How does a nanobody grip a surface that mixes exposed aromatic rings, charged side chains and open loop backbone? Rings generally need nonpolar cover, charges need compatible neighbours, and backbone needs hydrogen-bond partners once water is displaced. The target posing this problem is a bacterial GIY-YIG nuclease family protein.

Target sequence: MGTFHSDKGPLHGITVVVRTNTNAVYIGRCDTQTPTGIFLNDADKHAEGQDGKSNEDYIKTAAQWGHWPRIPQVVVPAEEITEVVRLAEIRKS

Starting nanobody: QVQLVESGGGLVQPGGSLRLSCAASGFSFSSYSTLILGWFRQAPGQGLEAVAAISAKSGKTYYADSVKGRFTISRDNSKNTLYLQMNSLRAEDTAVYYCAARVTPRDNPDRVISYWGQGTLVTVSS

In silico complex, binder last:
Amino acid sequence: MGTFHSDKGPLHGITVVVRTNTNAVYIGRCDTQTPTGIFLNDADKHAEGQDGKSNEDYIKTAAQWGHWPRIPQVVVPAEEITEVVRLAEIRKS
Amino acid sequence: QVQLVESGGGLVQPGGSLRLSCAASGFSFSSYSTLILGWFRQAPGQGLEAVAAISAKSGKTYYADSVKGRFTISRDNSKNTLYLQMNSLRAEDTAVYYCAARVTPRDNPDRVISYWGQGTLVTVSS
Repeated sequence: MGTFHSDKGPLHGITVVVRTNTNAVYIGRCDTQTPTGIFLNDADKHAEGQDGKSNEDYIKTAAQWGHWPRIPQVVVPAEEITEVVRLAEIRKS
Repeated sequence: QVQLVESGGGLVQPGGSLRLSCAASGFSFSSYSTLILGWFRQAPGQGLEAVAAISAKSGKTYYADSVKGRFTISRDNSKNTLYLQMNSLRAEDTAVYYCAARVTPRDNPDRVISYWGQGTLVTVSS
């Protein structure tokens, strides 16, 4: 049977990209998803145009190099979330 | 226990050069399956920008577009030290520069641990 992590959902322990309806995206290790939001550990936040990069260019760089976890913990409110995808599924060319 | 200490910052004229160093202690580069070393900077009133990174395993490098051709990241494993050579400096390079180590444990590649230094100030002004 083995030891399980708590029932925090299928993304528990997985590094995800969280796209939002704001100007920002998040990348971080999902701890739990609740009706109020997604709890990310070792996260990073990027806003459109920050440092001259679009959010999509930021995500492509992170898919290749990994993100830099500048935020130890953050909760992304559910009403802001438009998409959650695994960072590994973005790793391409 | 893990510590990163930057040095080499200072005042420099536009077009000048500086070399930043980051001494690491409290961990071995060989203890992690993936170790990426990097430099970040933060100018007054702005967010934190990734400047350059180097993969400990492959030696592959990344540079922000704003610094390509002017900055070179390197490291010396025998001294456990990361470097950033900054040439052709411009006023917009003025920032506090931080070194960082991003590590991924062998037994859980989805877990990411980062360590950050305290920062060193670089001022580019005539």

All structures and binding effects here are computed predictions, with no experimental measurement behind them. Numbering runs sequentially along each chain and follows no antibody scheme. Target residues are always identified as such, and all others belong to the binder.

In the starting design, I36, F40, K60, Y62, A100 and R102 lie against target W65 or W68. CDR3 residues 110 to 114 reach target I14, T15, R29, H67 and P69, while framework residues meet target D51 and R70. Each mutant is made from the running best, initially this design, and compared with it.

What does D110H/S114A, a pair of substitutions in CDR3, do to binding?

Result: The pair is predicted to be helpful, and this mutant becomes the running best. D110 rested on target I14 and hydrogen-bonded through its backbone to target T15, whereas H110 only grazes target G13, T15 and R29. A114 stays against target P69 but lacks the hydroxyl that bonded to its backbone. R111 also stops pressing on target R29. These changes are mostly losses and do not readily explain the gain.

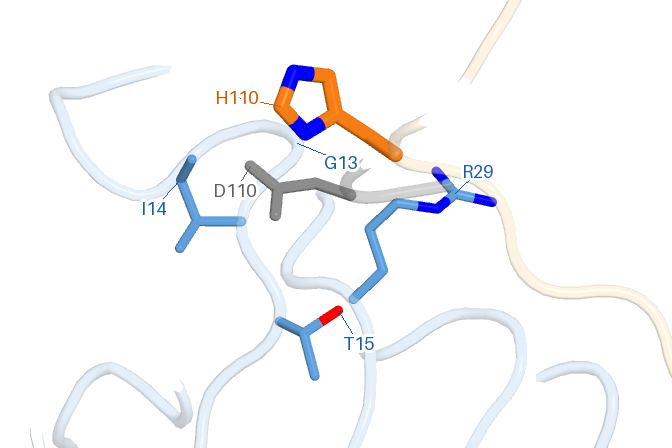
D110H is shown near target G13, I14, T15 and R29, with the old side chain gray, the new one orange and target residues blue. Only one of the repeated predictions is pictured each time, with dashes for its possible hydrogen bonds; the text counts only contacts that most of the models share.

How does the binder respond to R102N in CDR3?

Result: It is predicted to bind much more weakly, so R102 stays. In the running best, this arginine lies along target G66 and W68 and hydrogen-bonds to the backbone of target H67. The mutant cannot be placed reliably on the target. Asparagine can also donate hydrogen bonds, but is probably too short to reach that backbone while covering the ring.

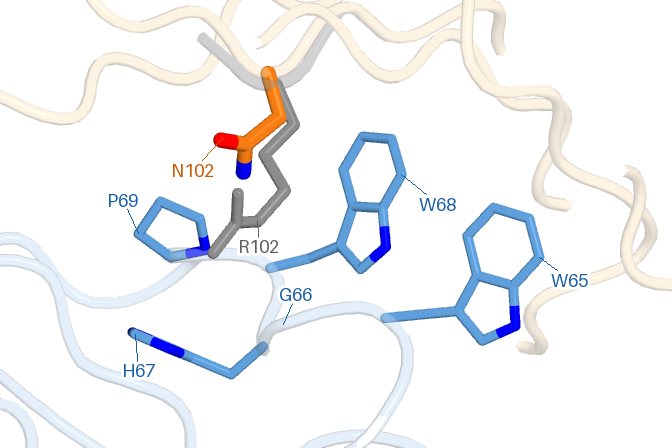
R102N is laid onto the earlier design's pose beside target G66, H67 and W68.

What follows from A101S/R111E, which adds a hydroxyl and reverses a charge in CDR3?

Result: The mutant is predicted to bind more tightly, and both substitutions are carried forward. R111 formed a salt bridge with target D42 but sat near the positive charge of target R29. E111 gives up that bridge and lightly touches target R29, while H110 settles against target G13 and I14 and bonds through its backbone to target T15. Residue 101 skims target W68 before and after. Relief of charge repulsion is a plausible cause, though neither substitution is tested alone.

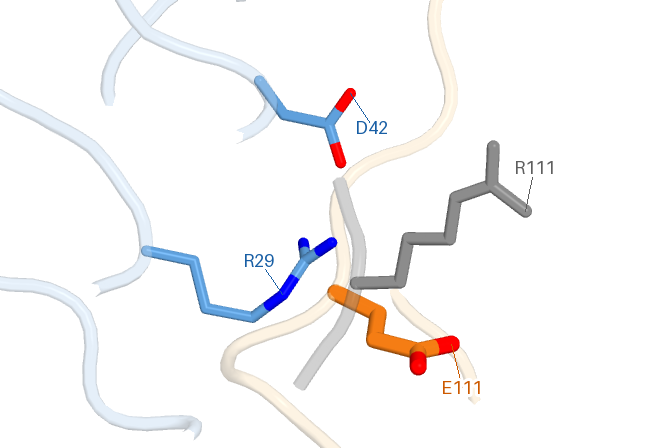
R111E is shown with target R29 and D42.

Does D107G, which removes an acidic side chain from CDR3, make a difference?

Result: The substitution is predicted to be helpful and joins the running best. Neither aspartate nor glycine keeps a lasting contact with the target, so contacts offer no explanation. Glycine might let the loop adopt a more suitable shape, or the loss of negative charge might matter.

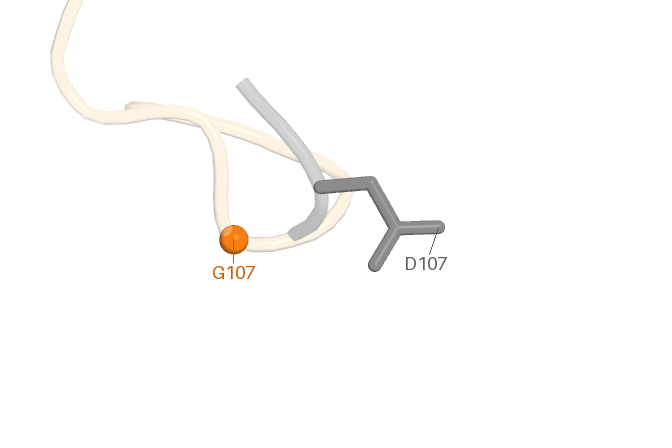
D107G is shown with no target residue close enough to be drawn.

What happens when G38R puts a long, positive side chain in CDR1?

Result: G38R is predicted to be very harmful and is dropped. G38 sits just within reach of target W68, and with arginine there the model finds no dependable binding arrangement. Having no side chain, glycine probably leaves room that the target's ring needs.

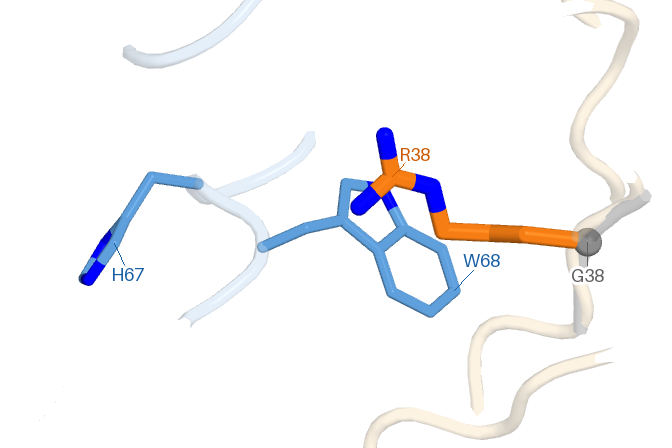
G38R is laid onto the earlier design's pose near target H67 and W68.

How does Y62V/S101V fare, with a valine in both CDR2 and CDR3?

Result: This mutant is predicted to bind far more weakly, leaving the running best unchanged. Y62 hydrogen-bonded to target K53 and leaned on target T61 and W65, of which V62 retains only the tryptophan. A53 also loses contact with target W65, and W116 with target W68. Residue 101 still just brushes target W68. Losing tyrosine's reach and hydroxyl seems the likelier cause, but V101 may contribute.

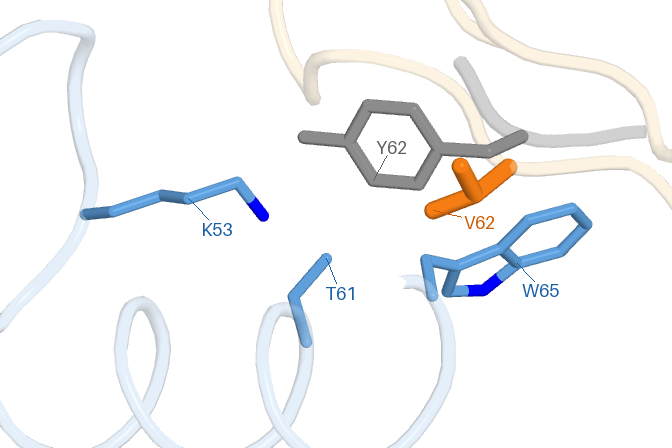
Y62V is shown with target K53, T61 and W65.

What is the effect of enlarging two CDR3 side chains through S101M/H110Y?

Result: The combination is predicted to be strongly harmful, and neither substitution is kept. H110 fitted against target G13 and I14, bonded to the backbone of target T15, and used its own backbone to bond to target R29. Y110 makes only glancing contact with this patch, while M101 remains at the edge of target W68. The larger tyrosine ring may fit poorly where histidine sat, although its effect cannot be separated from methionine's.

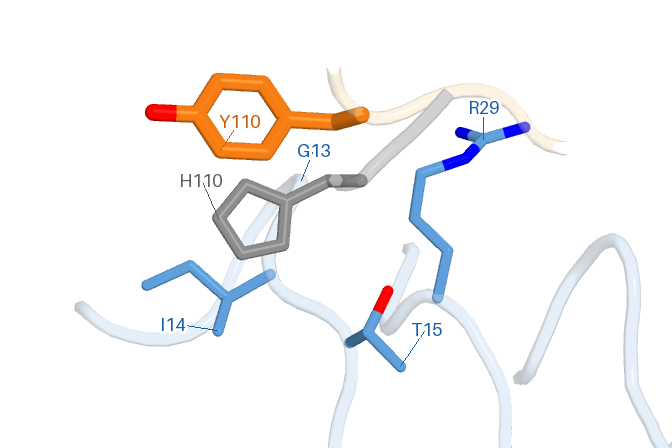
H110Y appears beside target G13, I14, T15 and R29.

What does S55R in CDR2 do?

Result: With arginine here, the nanobody is predicted to bind more tightly and becomes the new running best. S55 scarcely reached target W65. R55 lies against that tryptophan and hydrogen-bonds to the backbone of target Q64. Arginine's length and flat, hydrogen-donating tip probably allow it to cover the ring and reach a carbonyl at once.

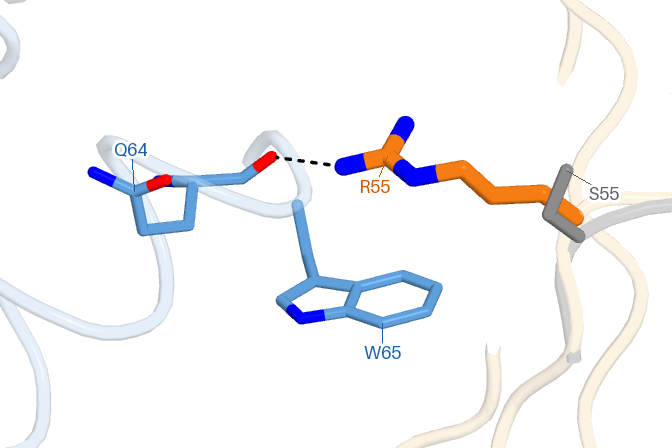
S55R is shown with target Q64 and W65.

How does I36L/G38Y in CDR1 affect the design?

Result: The pair is predicted to be severely harmful and is discarded. I36 touched both target W65 and W68, with G38 close to the latter, but the mutant has no trustworthy bound structure. Tyrosine may crowd the same space as arginine in G38R. Leucine's different branching could also play a part.

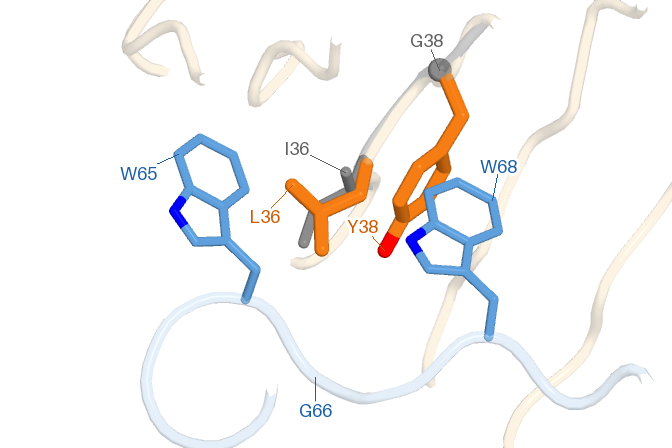
I36L/G38Y is laid onto the earlier design's pose near target W65, G66 and W68.

What comes of R102L/E111R, which removes one CDR3 arginine and restores another?

Result: The mutant is predicted to bind much more weakly, so R102 and E111 remain. L102 still covers target W68 but loses target G66 and the bond to the backbone of target H67. E111 forms a salt bridge with target R29 in the running best, and R111 replaces it with a pairing of like charges. L48 also loses its backbone bond to target R70, and H110 its packing against target R29. Either substitution could account for the decline.

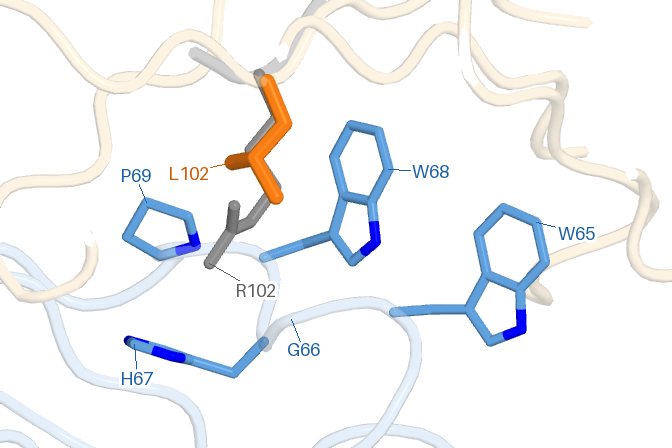
R102L is shown beside target G66, H67 and W68.

What happens with R55G/K60R in CDR2?

Result: Together they are predicted to be very harmful, and the running best stands. R55 and K60 both flanked target W65, with R55 also bonding to the backbone of target Q64. No reliable placement emerges for the mutant. Glycine cannot supply the side-chain contacts of R55, which probably matters, while the effect of K60R alone is unknown.

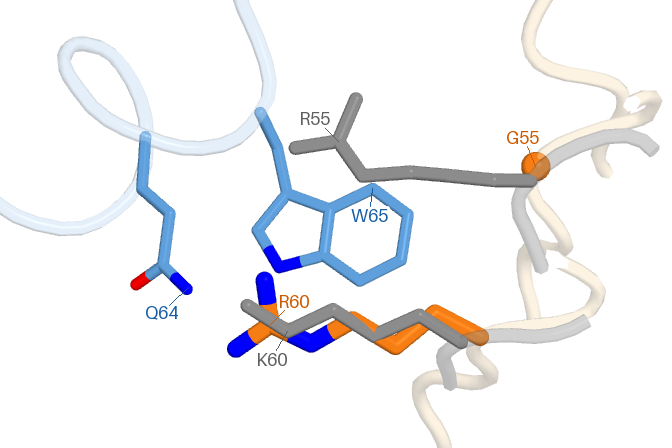
R55G/K60R appears with target Q64 and W65.

How does A100K, near the start of CDR3, change binding?

Result: The lysine mutant is predicted to bind far more weakly and is set aside. The methyl group of A100 sat against target W68, and the mutant's position on the target is too uncertain to read contacts from. A long, charged side chain probably suits this snug, nonpolar spot poorly.

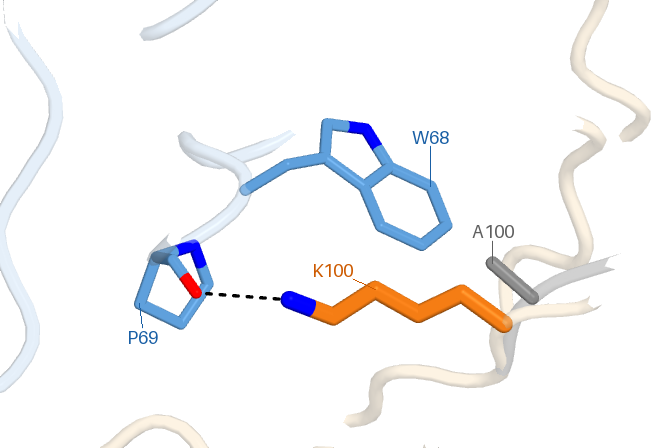
A100K is shown near target W68 and P69.

What do two new tyrosines, I36Y/S101Y, do in CDR1 and CDR3?

Result: They are predicted to be highly harmful and are not retained. Where I36 spanned target W65 and W68, Y36 holds no steady contact, and Y101 only skims target W68 as serine did. Hydrogen bonds from the L48 backbone to target R70 and from Y62 to target K53 disappear, and E111 comes near the like-charged target D42. Such scattered changes suggest that the added bulk shifts the whole binder.

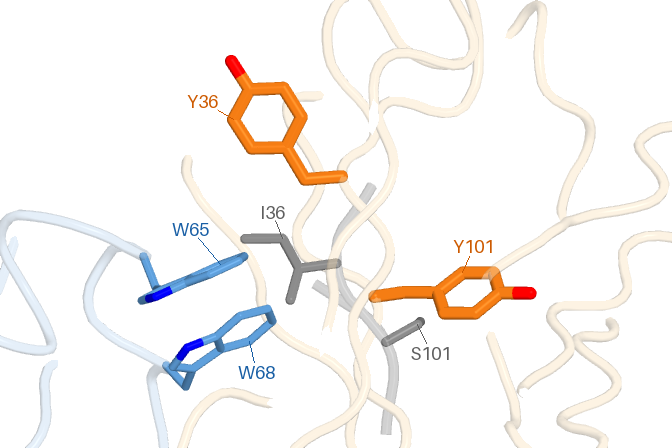
I36Y/S101Y is shown with target W65 and W68.

How does the design fare when I36E/Y62R adds charges to CDR1 and CDR2?

Result: It is predicted to bind much more weakly, so I36 and Y62 stay. E36 touches target W68 but no longer target W65. R62 keeps target W65 and bonds to the backbone of target Q64, but loses target K53 and T61, while R55 gives up its own bond to target Q64. New contacts, including A50 with target W65 and W116 with the backbone of target P69, apparently do not compensate. Burying a carboxylate beside the rings may be costly, as may losing the tyrosine.

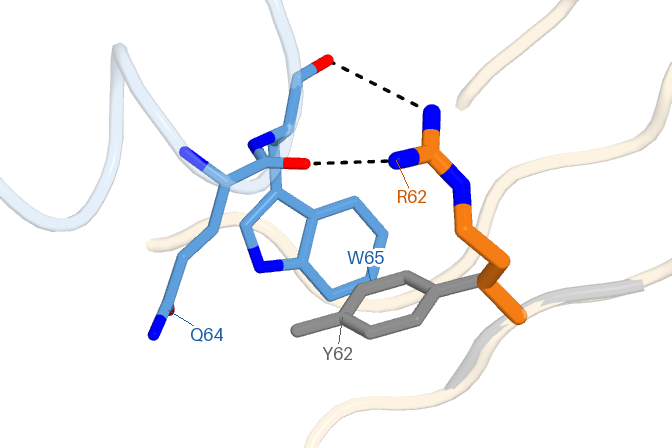
Y62R is shown near target Q64 and W65, with the old binder laid onto the new pose.

What is the outcome of I54W/P109T, in CDR2 and CDR3?

Result: This pair is predicted to be strongly harmful and is not carried forward. Residue 54 only grazes target W65 in either form. P109 hardly touched target T15, and T109 gains a backbone hydrogen bond to it, but H110 loses its bonds to that residue's backbone and side chain. Removing proline's rigidity may rearrange the loop, or tryptophan may disturb CDR2.

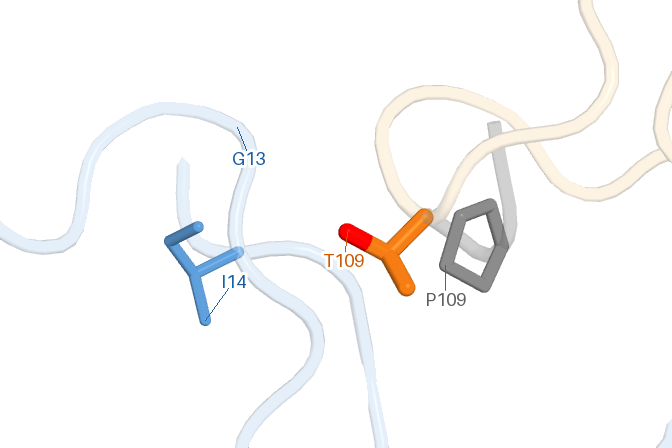
P109T appears beside target G13 and I14.

What does K60Y, which trades a charge for a ring in CDR2, do to binding?

Result: The mutant is predicted to bind far more weakly, and K60 is kept. Both side chains rest against target W65, so the contacts do not explain the difference. Lysine's charge or flexibility may matter.

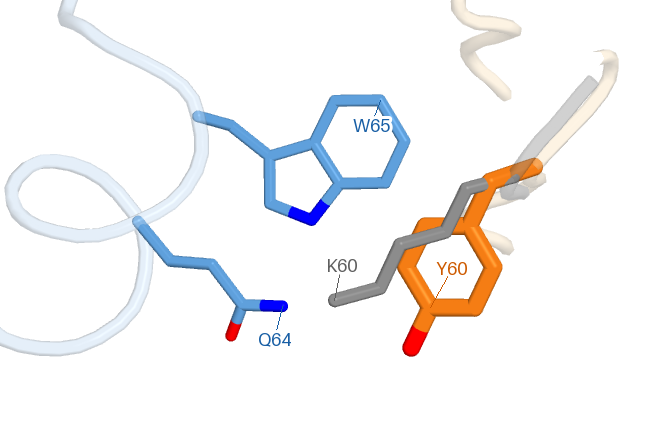
K60Y is shown with target Q64 and W65.

The overall best design is S55R/A101S/D107G/D110H/R111E/S114A. It is predicted to bind much more tightly than the starting nanobody, and its interface is modelled with confidence.

Final sequence: QVQLVESGGGLVQPGGSLRLSCAASGFSFSSYSTLILGWFRQAPGQGLEAVAAIRAKSGKTYYADSVKGRFTISRDNSKNTLYLQMNSLRAEDTAVYYCASRVTPRGNPHEVIAYWGQGTLVTVSS

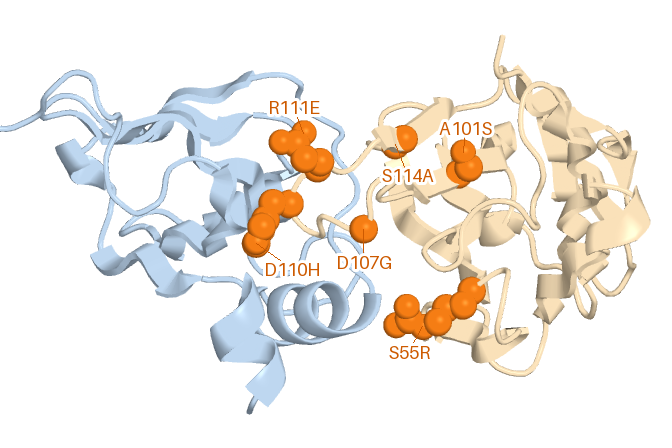
The final complex shows the target in pale blue and the binder in pale orange, with side chains that differ from the start as orange spheres.

The predictions favor a binder that fits closely around target W65 and W68, with the nonpolar I36 touching both. Around target W65, they favor arginine at 55 to reach the backbone of target Q64, lysine at 60, and tyrosine at 62 to reach target K53 and T61. Around target W68, they favor the small G38 and A100, together with arginine at 102 to cover the ring and bond to the backbone of target H67. F40 and W116 also line this ring, though neither is varied.

Along the rest of CDR3, the favored design has histidine at 110 bonding to target T15, glutamate at 111 facing target R29, and V112 and A114 against target P69. The evidence for positions 36, 62, 101, 110, 111 and 114 comes only from paired substitutions, whereas glycine at 107 is favored on its own despite making no steady contact.

The predictions argue against bulky or charged residues at 38 and 100, shorter side chains at 102 and tyrosine at 60. Less directly, they disfavor replacing I36 or Y62, enlarging S101, disturbing the hydrogen bonds of H110, and placing a positive charge opposite target R29.